# Tuning a minibinder against an SCP2 domain-containing protein

A leucine on a helix of the target, an SCP2 domain-containing protein, offers a binder both a greasy side chain to pack against and a backbone to hydrogen-bond with. Around it lie other hydrophobic residues, interspersed with positively charged lysine and arginine.

The target sequence is: MVKFLSEEWLEQCKRYMHEKLDPEKDLKNVTTSLLGVVEHIPPENSTMNFYLNIDNGKLTDFTVSSGDSYEKEAEFVIMGSYGTFRGILKGETNMTIALLKNRLKLQGNKIKALRLMKPLDGVIASLREVTDEFEE

The starting design, a 74-residue minibinder, is: MVDPHFREFYRALRALYEAPPPDHPREMAKVLRALGDIRAAIARLPPEEQPAAQDRLDRAIEDFLMVIAYVNSQ

The predicted pose of the binder on its target:
């Protein structure tokens, strides 16, 4: 069982992305960075963040930290509730729909984010395939 | 009245669908602006009418998603 945002989750996501995703076909040789800020995490209503960097379709950095410890700058920052991220990872919605419905807040070029929809879906698919357990 | 805002949204969406690749960023921005205008119009409706208008907006967002996927494949 791999719990969302755990250390094991992070390691499994890295492994999945390196083994299963084609840098060109799945990730379109994208170069980008993403900081995800996850708020209202049960039971303590805490905040955590995840950071990833992709260089020409290859994951080069992927870390998780508390919400007070995001020193890294990213091309895109997305912010939303734990419930919103859980819904995306359970396949109840997707990241693009959540952005268009304002369930996720975006810092960064929104038009560029929408144009990167396919490689971002590949990243989300990796997180979805790995994640088995959520805080309730 | 929300109907005029939905008409403008779909007009903008069709323009994005038909636009050549160099124009996609500009036409996407127009669709996003029209989407915001729909939200503002829904907020001005009587509360009992807002759920049905929100359902229309959800369907419009799905249509936008499909057009985004199409133009990104160009």
């Amino acid at each position: 069982m791999v719990k969302f945002l755990s250390e094991e989750w992070l390691e499994q996501c890295k492994r999945y992305m390196h083994e299963k995703l084609d840098p060109e076909k799945d990730l379109k040789n994208v170069t980008t960075s993403l900081l995800g800020v996850v708020e209202h995490i049960p039971p303590e209503n805490s905040t955590m963040n995840f950071y990833l960097n992709i260089d020409n379709g290859k994951l080069t950095d992927f870390t998780v930290s508390s919400g007070d410890s995001y020193e890294k700058e990213a091309e895109f920052v997305i912010m939303g509730s734990y419930g919103t991220f859980r819904g995306i990872l359970k396949g109840e919605t997707n990241m693009t729909i959540a952005l268009l419905k304002n369930r996720l807040k975006l810092q960064g070029n929104k038009i560029k984010a929408l144009r990167l929809m396919k490689p971002l879906d590949g990243v989300i698919a990796s997180l979805r395939e790995v994640t088995d357990e959520f805080e309730e | 009245m929300v109907d005029p805002h939905f008409r403008e949204f779909y007009r903008a969406l069709r323009a994005l669908y038909e636009a050549p690749p160099p124009d996609h960023p500009r036409e996407m921005a127009k669709v996003l602006r029209a989407l915001g205008d729909i939200r503002a119009a829904i907020a001005r409706l009587p509360p009992e009418e807002q759920p049905a208008a929100q359902d229309r907006l959800d369907r419009a967002i799905e249509d936008f998603l499909m057009v985004i996927a199409y133009v990104n494949s160009q």

That leucine is target L100, and the binder meets the site with its second and third helices. Each round makes one or more swaps in the working design, the best variant so far, and is judged against it. All structures and outcomes here are computed predictions, untested by experiment.

Round 1. Our model estimates that H24E+R39Y sharply diminishes binding. Both positions lie on helix 2, where H24 grazes target R115 and R39 hydrogen-bonds to the backbone of target L100. The variant has no reliable docked arrangement. Losing the hydrogen bond is a plausible cause, but this round cannot separate the two swaps, and neither is kept.

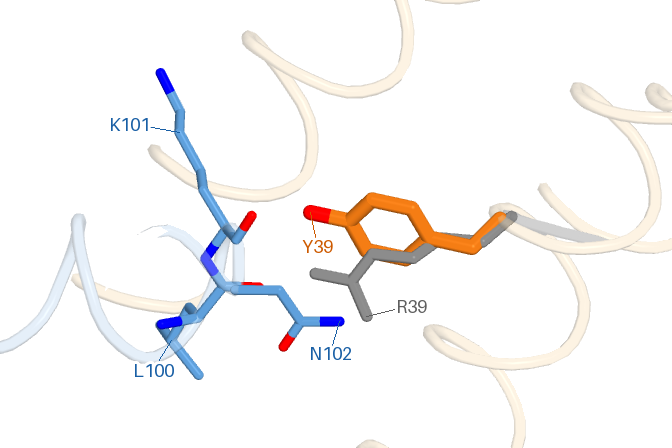
R39Y laid onto the earlier design's pose, with the old side chain in gray, the new one in orange and target L100, K101 and N102 in blue. The close-ups each come from a single predicted structure, whose polar contacts are dashed; only those that persist from model to model count as bonds in the text.

Round 2. In this model, D58Y appears to leave the binder far worse at binding the target. D58, on helix 3, rests against target K101, and with tyrosine there the binder cannot be placed with confidence. A small acidic group probably suits the neighboring lysine better than a bulky neutral ring does. D58 stays.

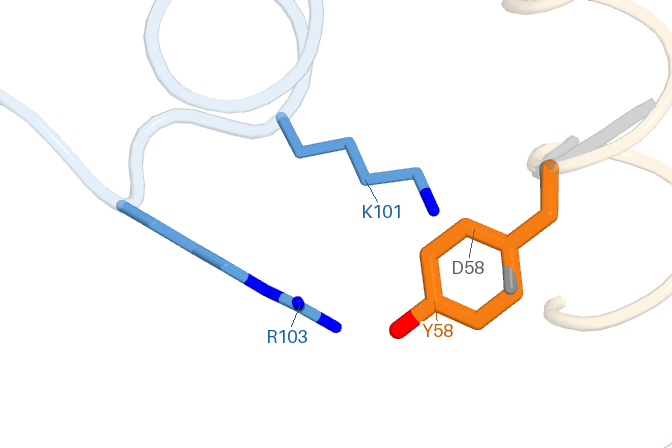
D58Y laid onto the earlier pose, beside target K101 and R103.

Round 3. With M66N on the binder, predicted affinity rises above that of the working design. Neither methionine nor asparagine at this helix 3 position keeps a steady hold on the target, so the contacts do not explain the gain. M66N joins the working design.

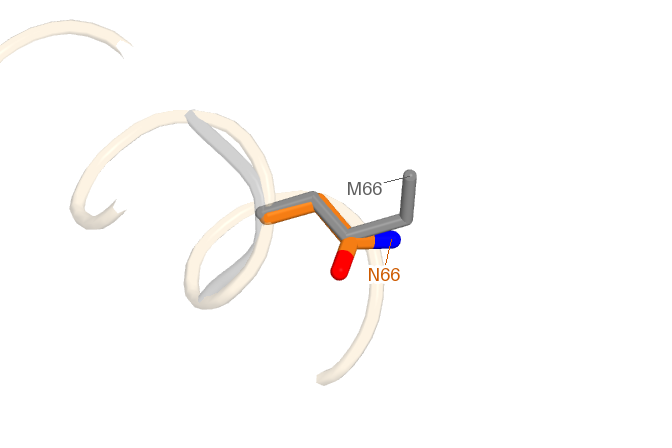
M66N, with no target residue close enough to be drawn.

Round 4. The computed verdict on M28D is a badly impaired binder. M28 reaches from helix 2 to target I111 and R115, whereas the aspartate variant finds no dependable fit. An acid might seem a good partner for arginine, but this position more likely needs methionine's long nonpolar chain to cover the isoleucine. The swap is dropped.

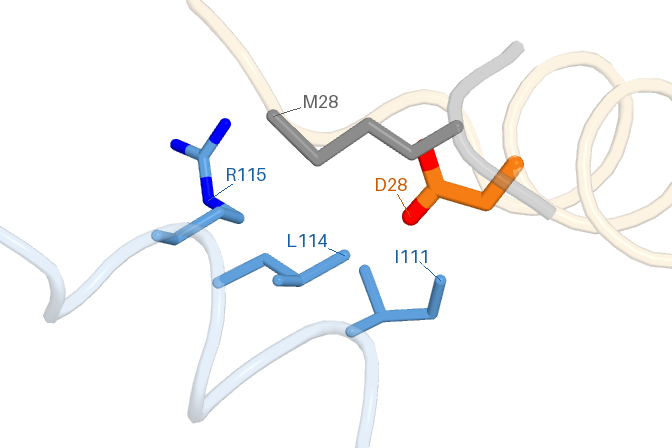
M28D overlaid on the earlier pose, with target I111, L114 and R115.

Round 5. Due to I68Q, the modelled interaction is severely undermined. I68, on helix 3, nestles against target L114 and M117, and glutamine leaves the docking uncertain. A polar amide between these greasy side chains would probably give up water without finding new hydrogen-bond partners. I68 is retained.

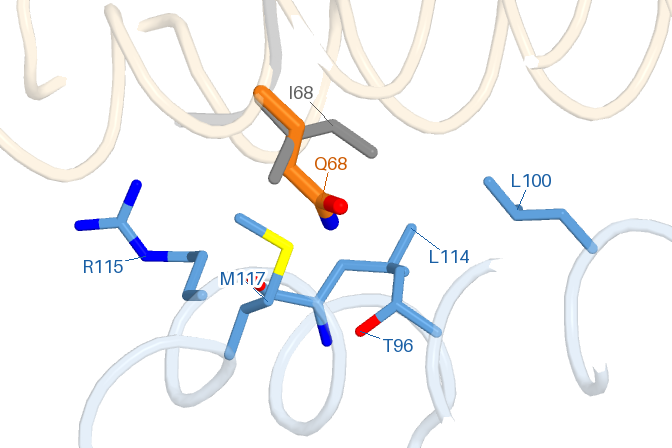
I68Q overlaid on the earlier pose, among target T96, L100, L114, R115 and M117.

Round 6. As long as N72K is included, the binder is expected to fall far short of the working design. N72, late in helix 3, hydrogen-bonds to the backbone of target L114 and leans on target R115. No convincing complex emerges with lysine, which may be too long for that bond and brings positive charge toward the arginine. The swap is set aside.

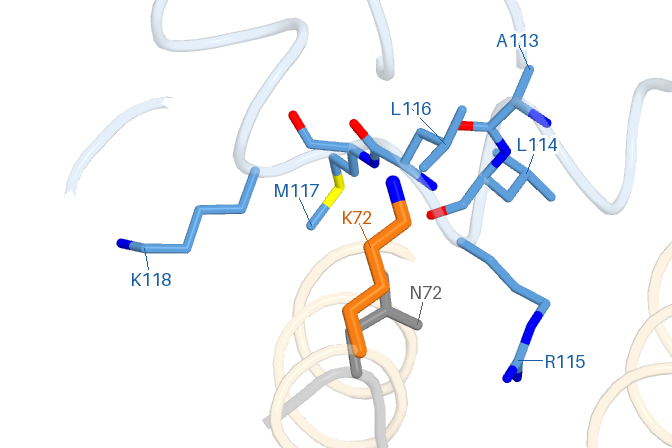
N72K laid onto the earlier pose, alongside target residues A113 through K118.

Round 7. Our model estimates that L35F+I61V diminishes binding. On helix 2, F35 presses against target L100, which L35 only brushes. On helix 3, however, V61 merely skims target I97, L100 and K101, where I61 packs against the latter two. Binder P25 also loses target R115, and binder D58 loses target K101. The larger ring may prop the surfaces apart, although either swap could contribute. The pair is not carried forward.

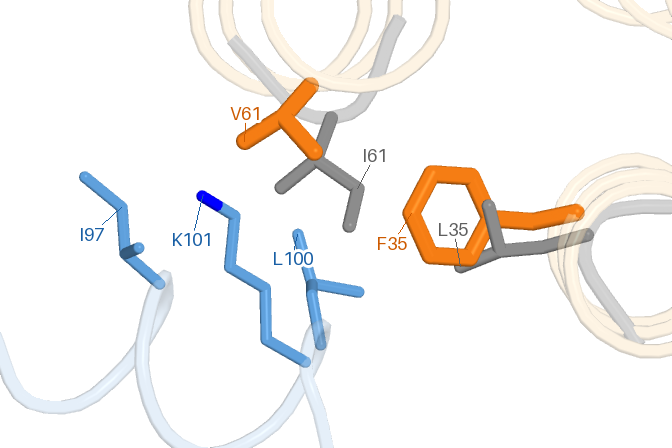
L35F+I61V, with target I97, L100 and K101.

Round 8. In this model, L32D+I68F appears to make a much poorer binder. Beforehand, L32 on helix 2 lies against target K110, I111 and L114, while I68 meets target L114 and M117. Afterward, the binder's placement is unreliable. Burying a charge could be responsible, as could crowding by the rigid ring. Both swaps are discarded.

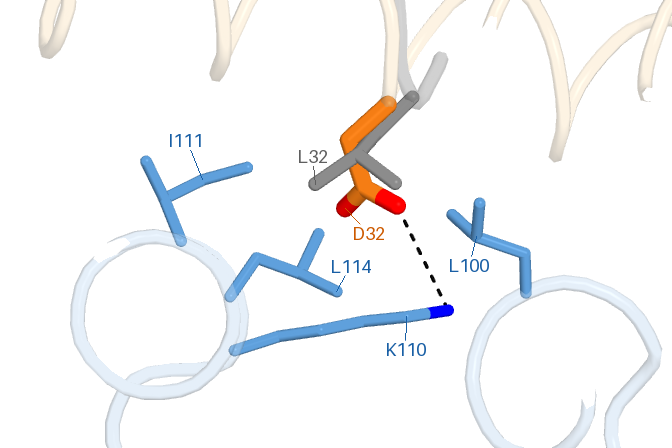
L32D, with target L100, K110, I111 and L114.

Round 9. With N72D on the binder, predicted affinity drops far below that of the working design. Asparagine's contacts with target L114 and R115 give way to an uncertain arrangement. Aspartate has nearly the same shape but cannot donate a hydrogen bond to a backbone carbonyl. Taken with N72K, this suggests a need for a short, neutral donor, and N72 remains.

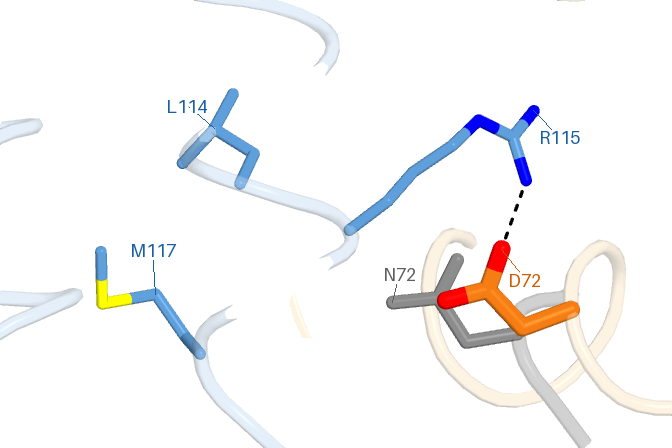
N72D, with target L114, R115 and M117.

Round 10. For R39D, the predicted verdict is a greatly weakened binder. Arginine reaches the backbone of target L100, while the aspartate variant settles into no trustworthy pose. Since round 1 also removes this arginine, its length and hydrogen-bond donors probably matter. The working design keeps R39.

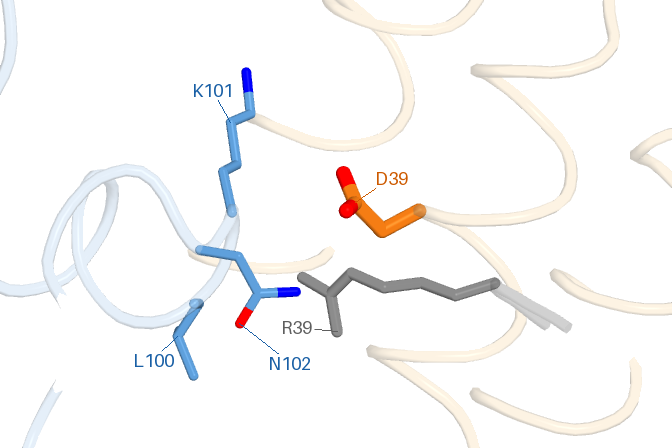
R39D, with target L100, K101 and N102.

Round 11. Due to L35V+I61K, the computed interaction is heavily undermined. L35 lightly touches target L100 and I61 sits against target L100 and K101, but the variant cannot be docked convincingly. The new lysine would put positive charge beside target K101, and valine shortens the reach of position 35. Their shares of the loss are unknown, and neither is kept.

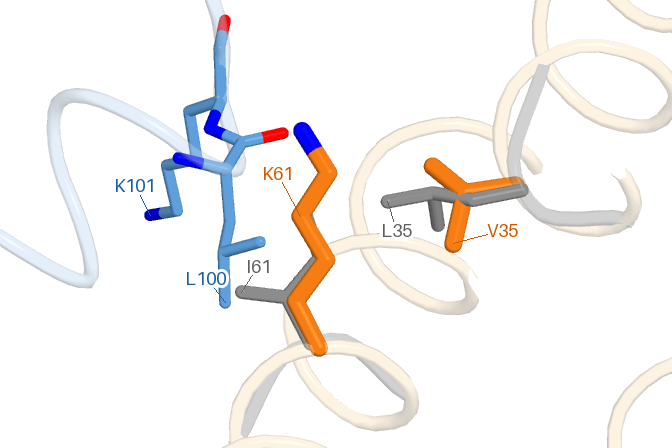
L35V+I61K overlaid on the earlier pose, with target L100 and K101.

Round 12. As long as P25D is included, the binder is predicted to outbind the working design. P25, near the start of helix 2, rests on target R115. D25 forms a salt bridge with that arginine and packs against target I111, while binder M28 gains contact with target L114. Unlike M28D, this swap seems to put an acid within reach of the arginine without sacrificing a long hydrophobic side chain. P25D joins M66N in the working design.

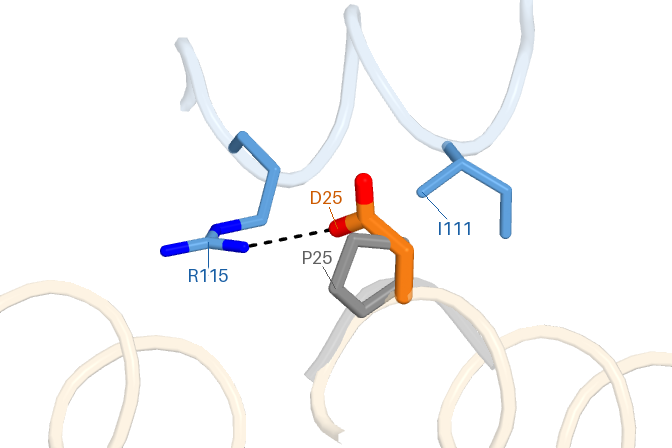
P25D, with target I111 and R115.

Round 13. Our model estimates that F64W greatly reduces binding. F64, on helix 3, lies against target L100, and tryptophan reaches both target L100 and L114. Yet binder M28 loses target L114, and binder R39 loses a contact with N102 in a target loop. The bigger ring appears to gain its contact at its neighbors' expense, and it is not adopted.

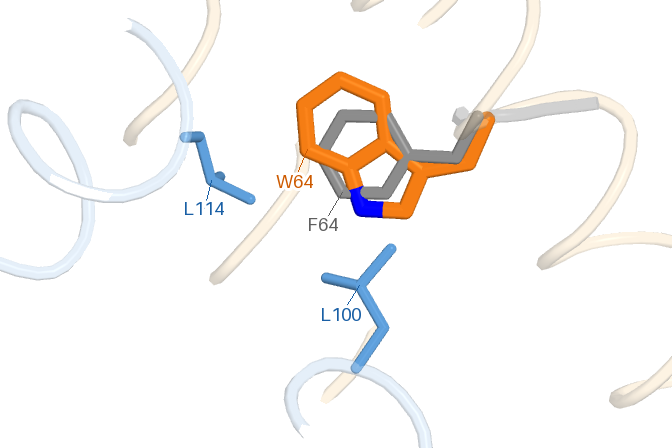
F64W, with target L100 and L114.

Round 14. In this model, I61V appears to leave the binder about as good at binding as before. Valine is one carbon smaller but preserves the packing against target L100 and K101. This points toward L35F, or the combination, as the trouble in round 7, although the working design has since gained P25D. With no clear benefit from valine, I61 stays.

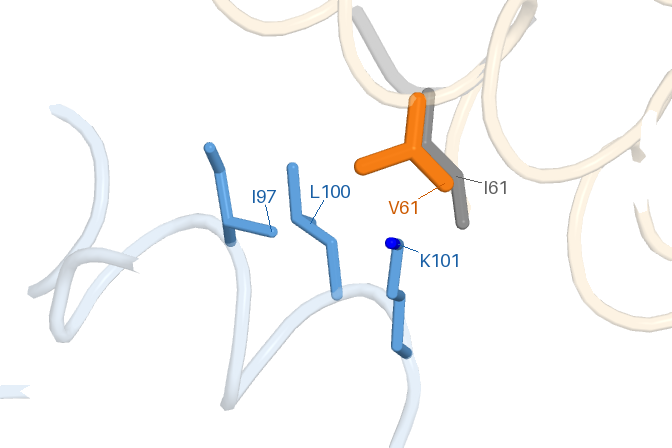
I61V, with target I97, L100 and K101.

Round 15. With F64R on the binder, predicted affinity falls steeply. Phenylalanine covers target L100, whereas arginine yields no credible bound arrangement. Its charge is probably unwelcome against a leucine on an already positive surface. Together with F64W, this suggests that both size and nonpolar character matter here, and F64 is retained.

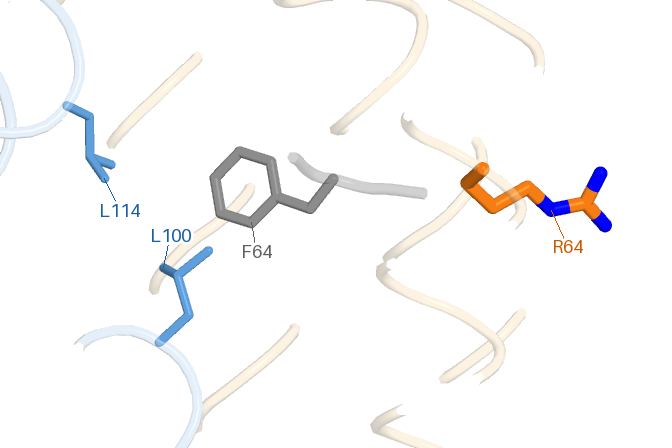
F64R laid onto the earlier pose, with target L100 and L114.

Round 16. The computed verdict on L65A+A69L is an improved binder. On helix 3, L65 contacts target T96, I97 and M117, while A65 keeps only I97. A69 grazes target M117, and L69 has no steady target partner. Elsewhere, binder H24 gains packing against target R115, while binder R39 loses target N102 and binder I68 loses target M117. The binder may settle slightly differently, but the contacts do not clearly explain the gain, and neither swap can be credited alone. Both are kept.

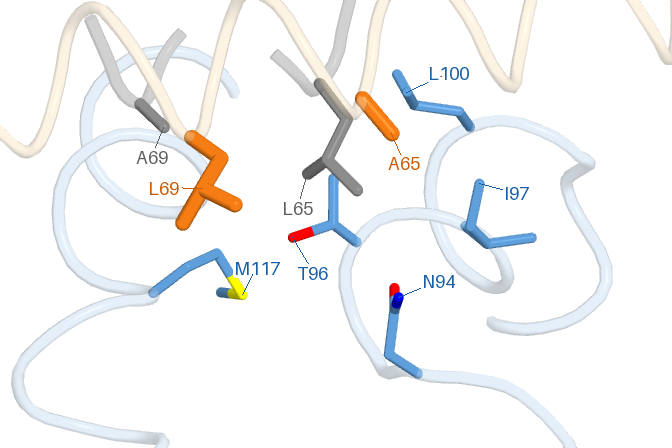
L65A+A69L, with target N94, T96, I97, L100 and M117.

The best design of the series carries P25D+L65A+M66N+A69L. It is predicted to bind far better than the start, and its interface is modelled with confidence.

Its sequence is: MVDPHFREFYRALRALYEAPPPDHDREMAKVLRALGDIRAAIARLPPEEQPAAQDRLDRAIEDFANVILYVNSQ

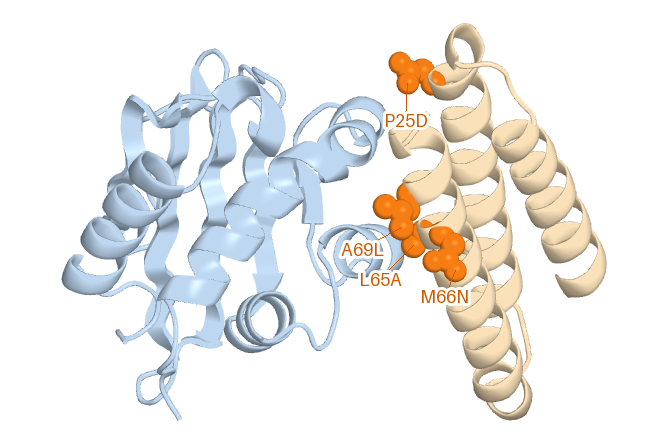
The whole final complex, with the target in pale blue, the binder in pale orange and the side chains that differ from the start as orange spheres.

For this target, the predictions favor a closely fitted hydrophobic center. On binder helix 2, M28 and L32 supply nonpolar chains to cover target I111 and L114. On helix 3, isoleucine or valine at 61 and phenylalanine at 64 meet target L100, while I68 meets target L114. A small alanine at 65 is favored when paired with leucine at 69, and asparagine at 66 helps without any steady target contact.

Around that center, the predictions favor precisely placed polar groups. Binder R39 and N72 hydrogen-bond to the target backbone at L100 and L114, respectively. Target R115 takes a salt bridge from binder D25 and hydrogen bonds from binder H24 and N72.

They disfavor charged or polar replacements in the hydrophobic center, a larger ring at binder position 64, tyrosine in place of the acid at 58, and the loss of either backbone hydrogen bond. Although the site is positively charged, an added acid is favored at binder position 25 and strongly disfavored at 28, 39 and 72, where it replaces a side chain that already packs or bonds well.